Interviewer: The target is thioredoxin from Cavenderia fasciculata: MSYIEPKSAQEFDSAIESALKNDPYVVIYYTATWCGPCRAIAPVFTKSSQDNTNVKFFKVDIDLTQESPRVATISSVPKFEFYKSGSKVSEFAGASAANLNKSVADLQA

The starting antibody Fv, with VH and VL each numbered sequentially, is: VH: QVQLQQSDAELVKPGASVKISCKASGYNFTFSYIHWVKQKPEQGLEWIGYIILEDGDTKYNEKFKGKATLTADKSSSTAYMQLNSLTSEDSAVYFCKMIIPEYWGQGTTLTVSS VL: DIVMTQSQKFMSTSLGNRVSVTCKASQNINIYLAWFQQKPGQSPKTLIYSATNRKSGVPDRFTGSGSGTDFTLTINNVQSEDLAEYFCQQRLSEPLTFGGGTKLEIK

The predicted pose of the binder on its target:
Amino acid sequence: MSYIEPKSAQEFDSAIESALKNDPYVVIYYTATWCGPCRAIAPVFTKSSQDNTNVKFFKVDIDLTQESPRVATISSVPKFEFYKSGSKVSEFAGASAANLNKSVADLQA
Amino acid sequence: QVQLQQSDAELVKPGASVKISCKASGYNFTFSYIHWVKQKPEQGLEWIGYIILEDGDTKYNEKFKGKATLTADKSSSTAYMQLNSLTSEDSAVYFCKMIIPEYWGQGTTLTVSS
Amino acid sequence: DIVMTQSQKFMSTSLGNRVSVTCKASQNINIYLAWFQQKPGQSPKTLIYSATNRKSGVPDRFTGSGSGTDFTLTINNVQSEDLAEYFCQQRLSEPLTFGGGTKLEIK
């Protein structure tokens, strides 16, 4: 798998804590099965995760992870968060392939 | 506290239109998706569709295309559902809801009567 | 469309008993199923999400089980306040369809 796909709030919380401590670049993509725009951007996210092997990618289903404190702050999907050395450096909502590609490139710059 | 406050019950004549509102309060941008659900006694619940408050994008159950029109006013955090060409089959309680976080409006009863 | 079937329309029980409400999907929906409780005259309330996960604040006597096509909501030690209608909803794909509901009476 080119990205981590947590199946529970506990799995997400554990995996993201570890990634933010150990990985220089982390991208979190919040999605839902009932989100039409999410289906449109999913191929772009998958391609990005395959092309950028230095970046740790998370695909987080907000329905499966509802009890996570991080998911409690998510008010829209698709939502993308970008972390460098454990700190959030940018985020955006909406199904913009241009924003996703630019943000992943900027993260590694 | 997140709340979804719906407009009052409506009694309308066949052939008319009605517009039901759903005002979100608490956190302005924490409720991007407002879903609408129809409940008839003894017939259960039907998903109508959703609207995204931030940009007005909609998705409809095919069964309700042409019957329901979803709109939103982002500045007031209010979603609207207009029901057209009303018949007695449209008499129901209509709910707005969010999936995340999980909240339901109180419901709006629509009675279509000659 | 994915059809959700609750074959038990009505159930009757006594305080303290265990009851099980079933829900069957017309195709594999993995674990993308929610259970709701609706008391008379009230809006629905979410009990269970993702087939087995209890929402915060829901008593632990409510448990969800199943995956794929067959799902069960179990209520242990039934209380008087559990008088309600219970229904499932699949959340895998639009339209997000509901089961027909199961009305629970308490003798």

Designer: However plausible they look, all structures and binding effects here are predicted, not measured.

Interviewer: The first candidate combines VH F29L, Y33F and I99V. What happens?

Designer: Predicted affinity increases, making this the reference. In CDR-H1, F33 gives up tyrosine's hydrogen bond to the target's V77 backbone but lies against W34, C35 and V77, a patch that plausibly suits a nonpolar ring. VH L29 now grazes target S75, and V99 keeps the contact with target W34. No single replacement can take the credit.

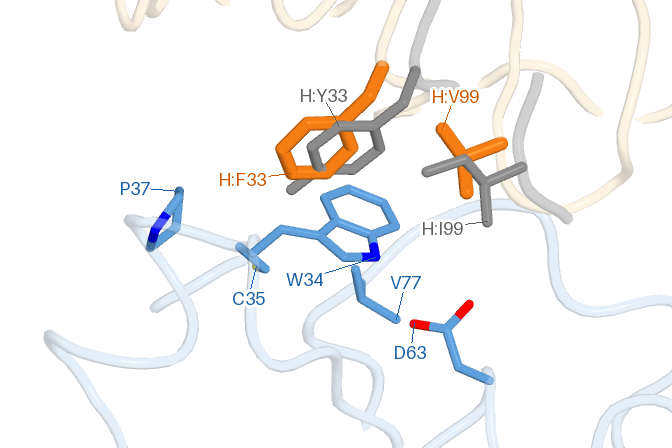
VH Y33F and I99V near target W34, C35 and V77, with old side chains gray, new ones orange and target residues blue. Here and below, any dashes link polar atoms that lie close in one sampled model; the text counts only contacts that most of the models share.

Interviewer: What about VL L92Q, in CDR-L3?

Designer: It underperforms in silico. Leucine rests against target T33 and hydrogen-bonds to it through its backbone, whereas glutamine hardly reaches it. Nonpolar contact probably helps seat this loop.

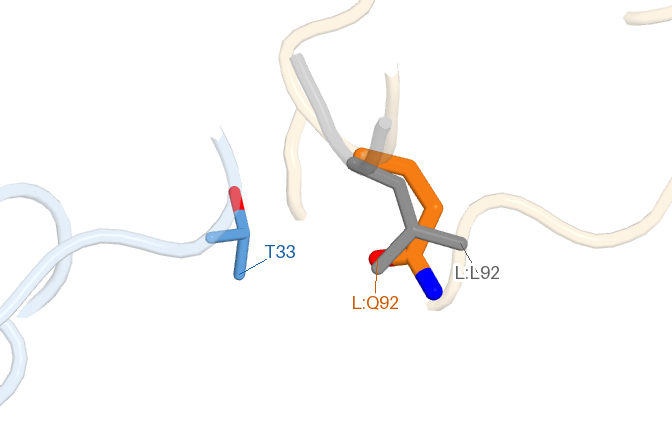
VL L92Q beside target T33.

Interviewer: And VH Y27N, in CDR-H1?

Designer: Predicted affinity is essentially unchanged, so the reference stays. Tyrosine only brushes target S75, while asparagine bonds to it through its backbone. The ring seems to contribute little here.

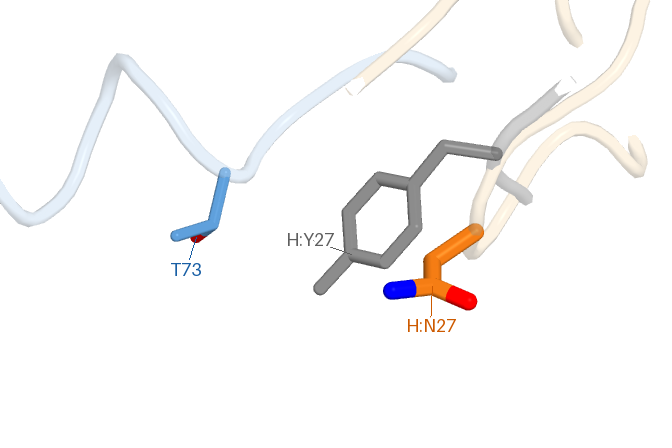
VH Y27N with target T73.

Interviewer: How does VH F31A fare in the same loop?

Designer: It is predicted to bind more weakly. Phenylalanine covers target A93 and G94, while alanine meets S76 instead. A new salt bridge from VL R91 to target D63 apparently cannot make up for the lost ring.

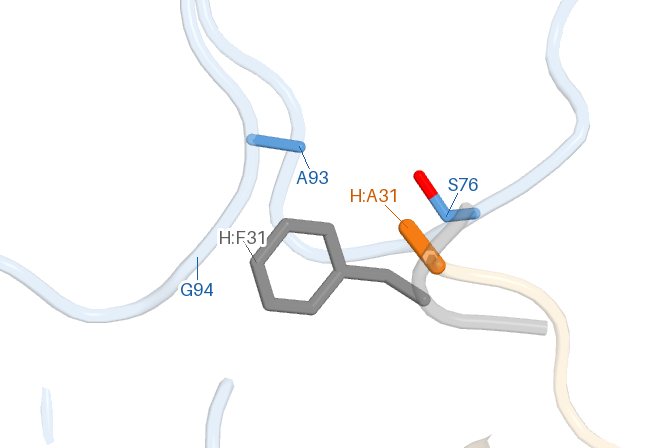
VH F31A near target S76, A93 and G94.

Interviewer: Suppose VH S32E comes together with VL K55V and S56D.

Designer: That is far inferior by the score, with no reliable binding arrangement. In the reference, VH S32 hydrogen-bonds to the target's S75 backbone, and VL K55 and S56 to target Q66 and E67. Glutamate may crowd the serine's site, valine cannot make lysine's bond, and aspartate may repel E67, but these effects can't be separated.

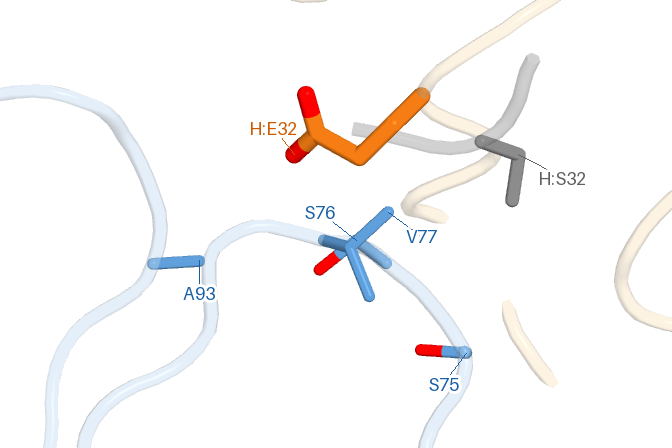
VH S32E near target S75, S76 and V77.

Interviewer: What does VL S56G do by itself?

Designer: The score stays about level, and serine is kept. Glycine loses the hydrogen bond to target E67 and only skims it, so this CDR-L2 bond looks dispensable.

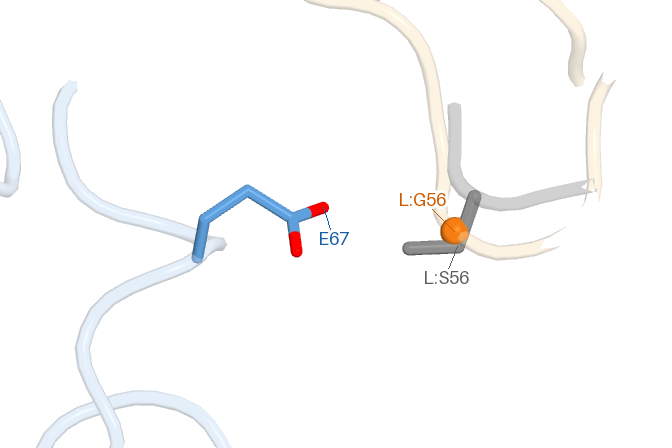
VL S56G beside target E67.

Interviewer: Next come VH S32R, F33Q and D57Q.

Designer: Predicted affinity decreases sharply, and the complex has no trustworthy placement. Arginine may be too large for serine's spot against the target's S75 backbone, and glutamine removes the ring lying on W34, C35 and V77. VH D57 has only glancing contact with target P37, so I suspect the other two more.

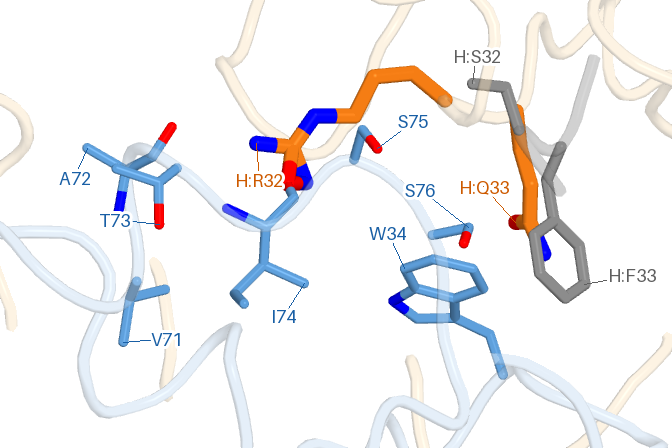
VH S32R and F33Q near target W34, I74, S75 and S76.

Interviewer: And VH I100V with VL I31L and S50F?

Designer: This candidate underperforms badly in silico and docks without confidence. In the reference, VH I100 touches target I62, VL I31 touches L64, and VL S50 hydrogen-bonds to the D63 backbone. Exchanging that small hydroxyl for a bulky ring is the most drastic change, though it isn't isolated.

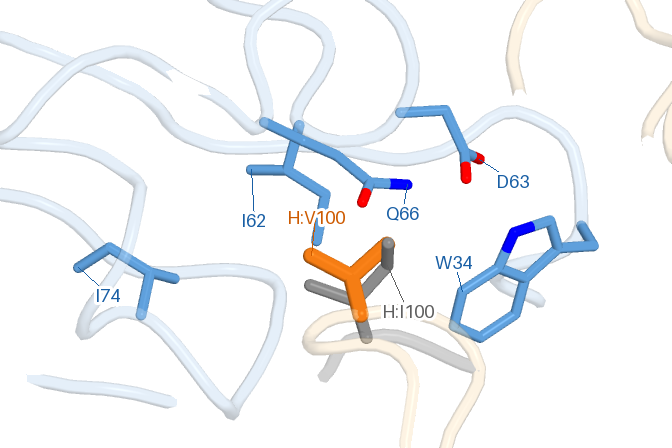
VH I100V near target W34, I62, D63 and Q66.

Interviewer: What follows from VL R91Y, in CDR-L3?

Designer: The modelled interaction gets much weaker, leaving the docking uncertain. Arginine bonds to target T33 through its backbone, which tyrosine could also do, so that contact doesn't explain the drop. Its charge near target D63, or its flexibility, may matter.

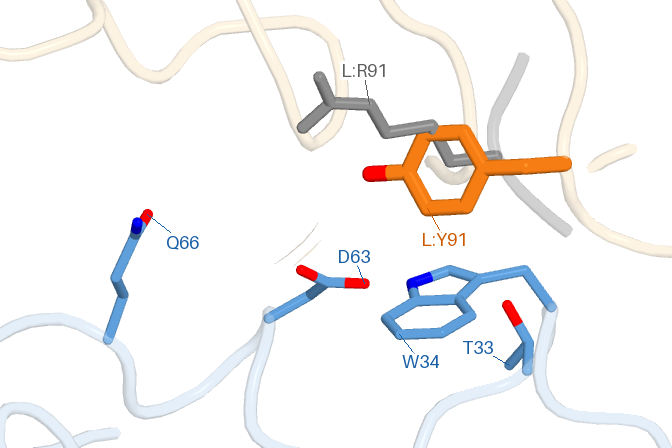
VL R91Y among target T33, W34 and D63.

Interviewer: And VL E94K, further along that loop?

Designer: It is predicted to bind far more weakly, and no dependable complex emerges. Glutamate lies against target W34 and forms a salt bridge with R39. Lysine would likely turn that attraction into repulsion.

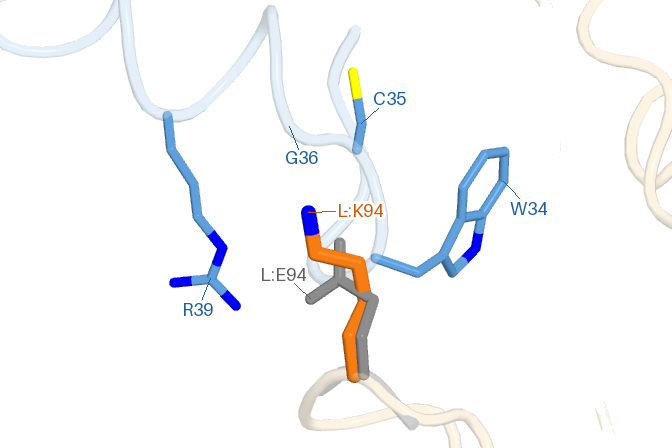
VL E94K near target W34 and R39.

Interviewer: How does VH F31T paired with F33W do?

Designer: Predicted affinity decreases steeply, with no convincing fit. Threonine removes the ring over target A93 and G94, while tryptophan enlarges the one against W34, C35 and V77. Either change, or their combination, could unsettle CDR-H1.

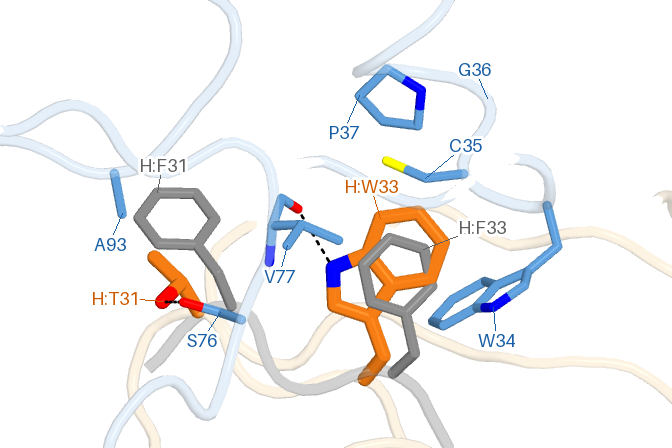
VH F31T and F33W near target W34, V77 and A93.

Interviewer: What if VH F33W comes with VL Y49L and S56D instead?

Designer: That is inferior by the score, though the complex holds together. Tryptophan adds contact with target P37 and a bond to the V77 backbone, but VH N28 and S32 lose their bonds to target S75. VL L49 keeps target Q66, while both VL positions let go of E67. Evidently neither VH F33W nor VL S56D always prevents docking.

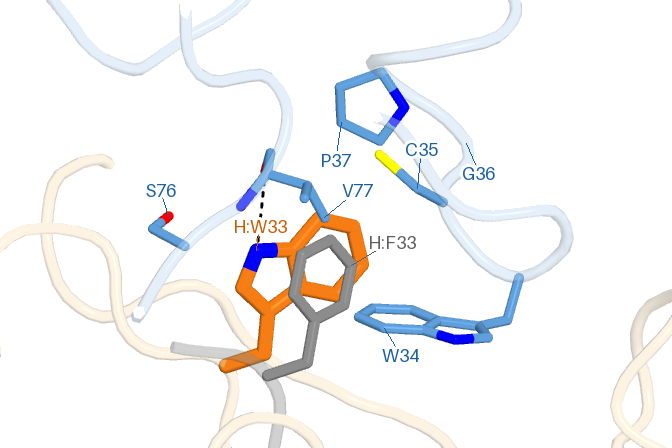
VH F33W near target W34, C35, P37 and V77.

Interviewer: Now take VH N28D with VL P95R.

Designer: It is predicted to bind much more tightly and becomes the reference. Aspartate keeps the backbone bond to target S75, adds one to S76 and forms a salt bridge with K79. VH F31 gains backbone bonds to target S76 and V77, although VH H35 and VL L96 leave target W34, and VH Y50 loses its bond to G36. VL R95 makes no lasting target contact, so the charge pair is the more visible explanation, but arginine could act by reshaping its loop.

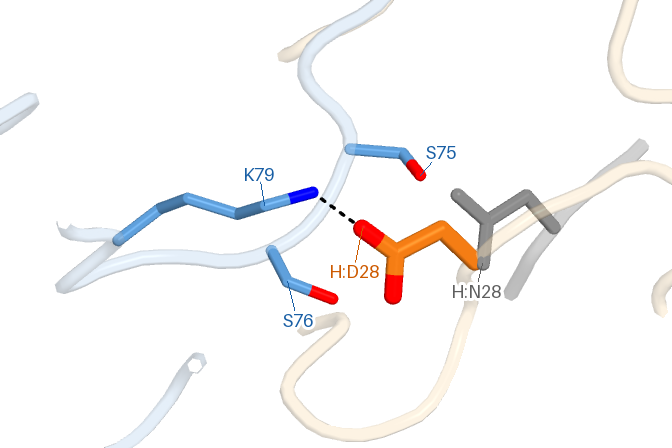
VH N28D near target S75, S76 and K79.

Interviewer: What about VL Y49Q, in the framework?

Designer: Predicted affinity hardly moves, so tyrosine stays. It contacts target Q66 and E67, whereas glutamine touches only Q66 and hydrogen-bonds to it. Elsewhere, VH D28 loses its backbone bonds and salt bridge while VH Y27 and I100 gain contacts. These shifts may cancel, which cautions against treating that bridge as essential.

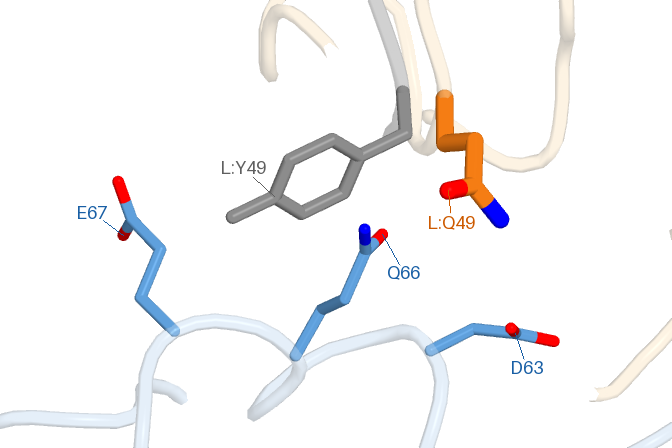
VL Y49Q near target D63, Q66 and E67.

Interviewer: And VH I100T, in CDR-H3?

Designer: The modelled interaction gets much stronger, and this is the new reference. Isoleucine contacts target W34, I62 and Q66. Threonine keeps the latter two and hydrogen-bonds to D63, which loses its salt bridge with VL R91. VH D28 also settles against target I74 and S75. Threonine's methyl and hydroxyl seem well matched to this partly nonpolar, partly acidic site.

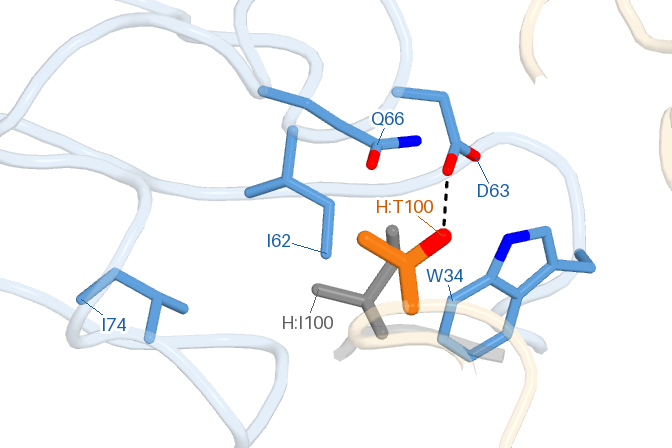
VH I100T among target W34, I62, D63 and Q66.

Interviewer: What does VL Y32D do, in CDR-L1?

Designer: It heavily underperforms in silico. Tyrosine spans target T33, D61, D63 and L64 and hydrogen-bonds to D61. Aspartate contacts and bonds to T33 alone, and VH D28 loses its new contacts. Less coverage and a negative charge near target aspartates probably both hurt.

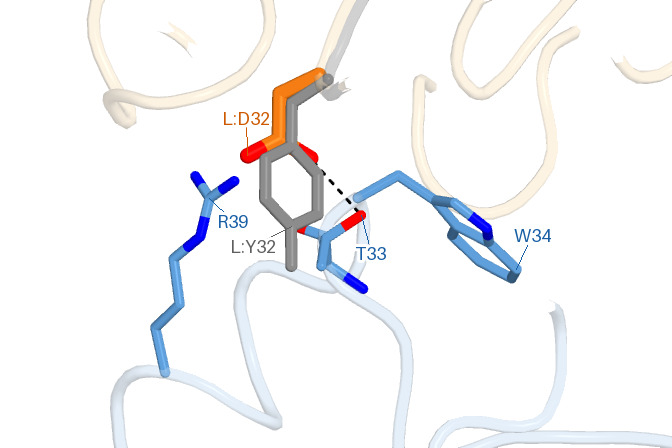
VL Y32D, with the old binder laid onto the new pose, near target T33, W34 and R39.

Interviewer: Which design is best overall?

Designer: The one carrying VH N28D, F29L, Y33F, I99V and I100T with VL P95R. It is far superior to the start by the score, with a confidently predicted interface.

Its sequence is: VH: QVQLQQSDAELVKPGASVKISCKASGYDLTFSFIHWVKQKPEQGLEWIGYIILEDGDTKYNEKFKGKATLTADKSSSTAYMQLNSLTSEDSAVYFCKMVTPEYWGQGTTLTVSS VL: DIVMTQSQKFMSTSLGNRVSVTCKASQNINIYLAWFQQKPGQSPKTLIYSATNRKSGVPDRFTGSGSGTDFTLTINNVQSEDLAEYFCQQRLSERLTFGGGTKLEIK

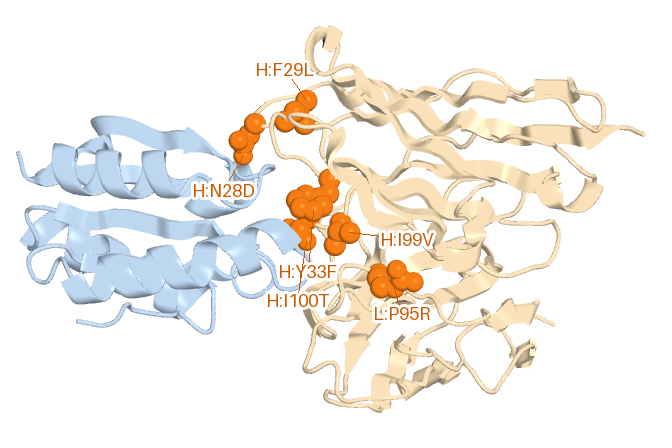
The whole final complex, with the target pale blue, the binder pale orange and side chains that differ from the start as orange spheres.

Interviewer: So what does this target want from a binder?

Designer: The predictions favor aromatic cover: phenylalanine at VH 31 over target A93 and G94, phenylalanine at VH 33 against W34, C35 and V77, and tyrosine at VL 32 across T33, D61 and L64. Leucine at VL 92 suits target T33.

They also favor matched polar groups: threonine at VH 100 for target D63, glutamate at VL 94 for R39 and, less certainly, aspartate at VH 28 near K79. Arginine is worth keeping at VL 91. Small serines at VH 32 and VL 50 bond to the target's backbone, though their replacements appear only in combinations. VH 27, VL 49 and VL 56 tolerate some change.

The modelled outcomes argue against stripping the rings from VH 31 or VL 32, placing a positive charge opposite target R39 or a negative one at VL 32 near D61 and D63, and probably against crowding those serine sites.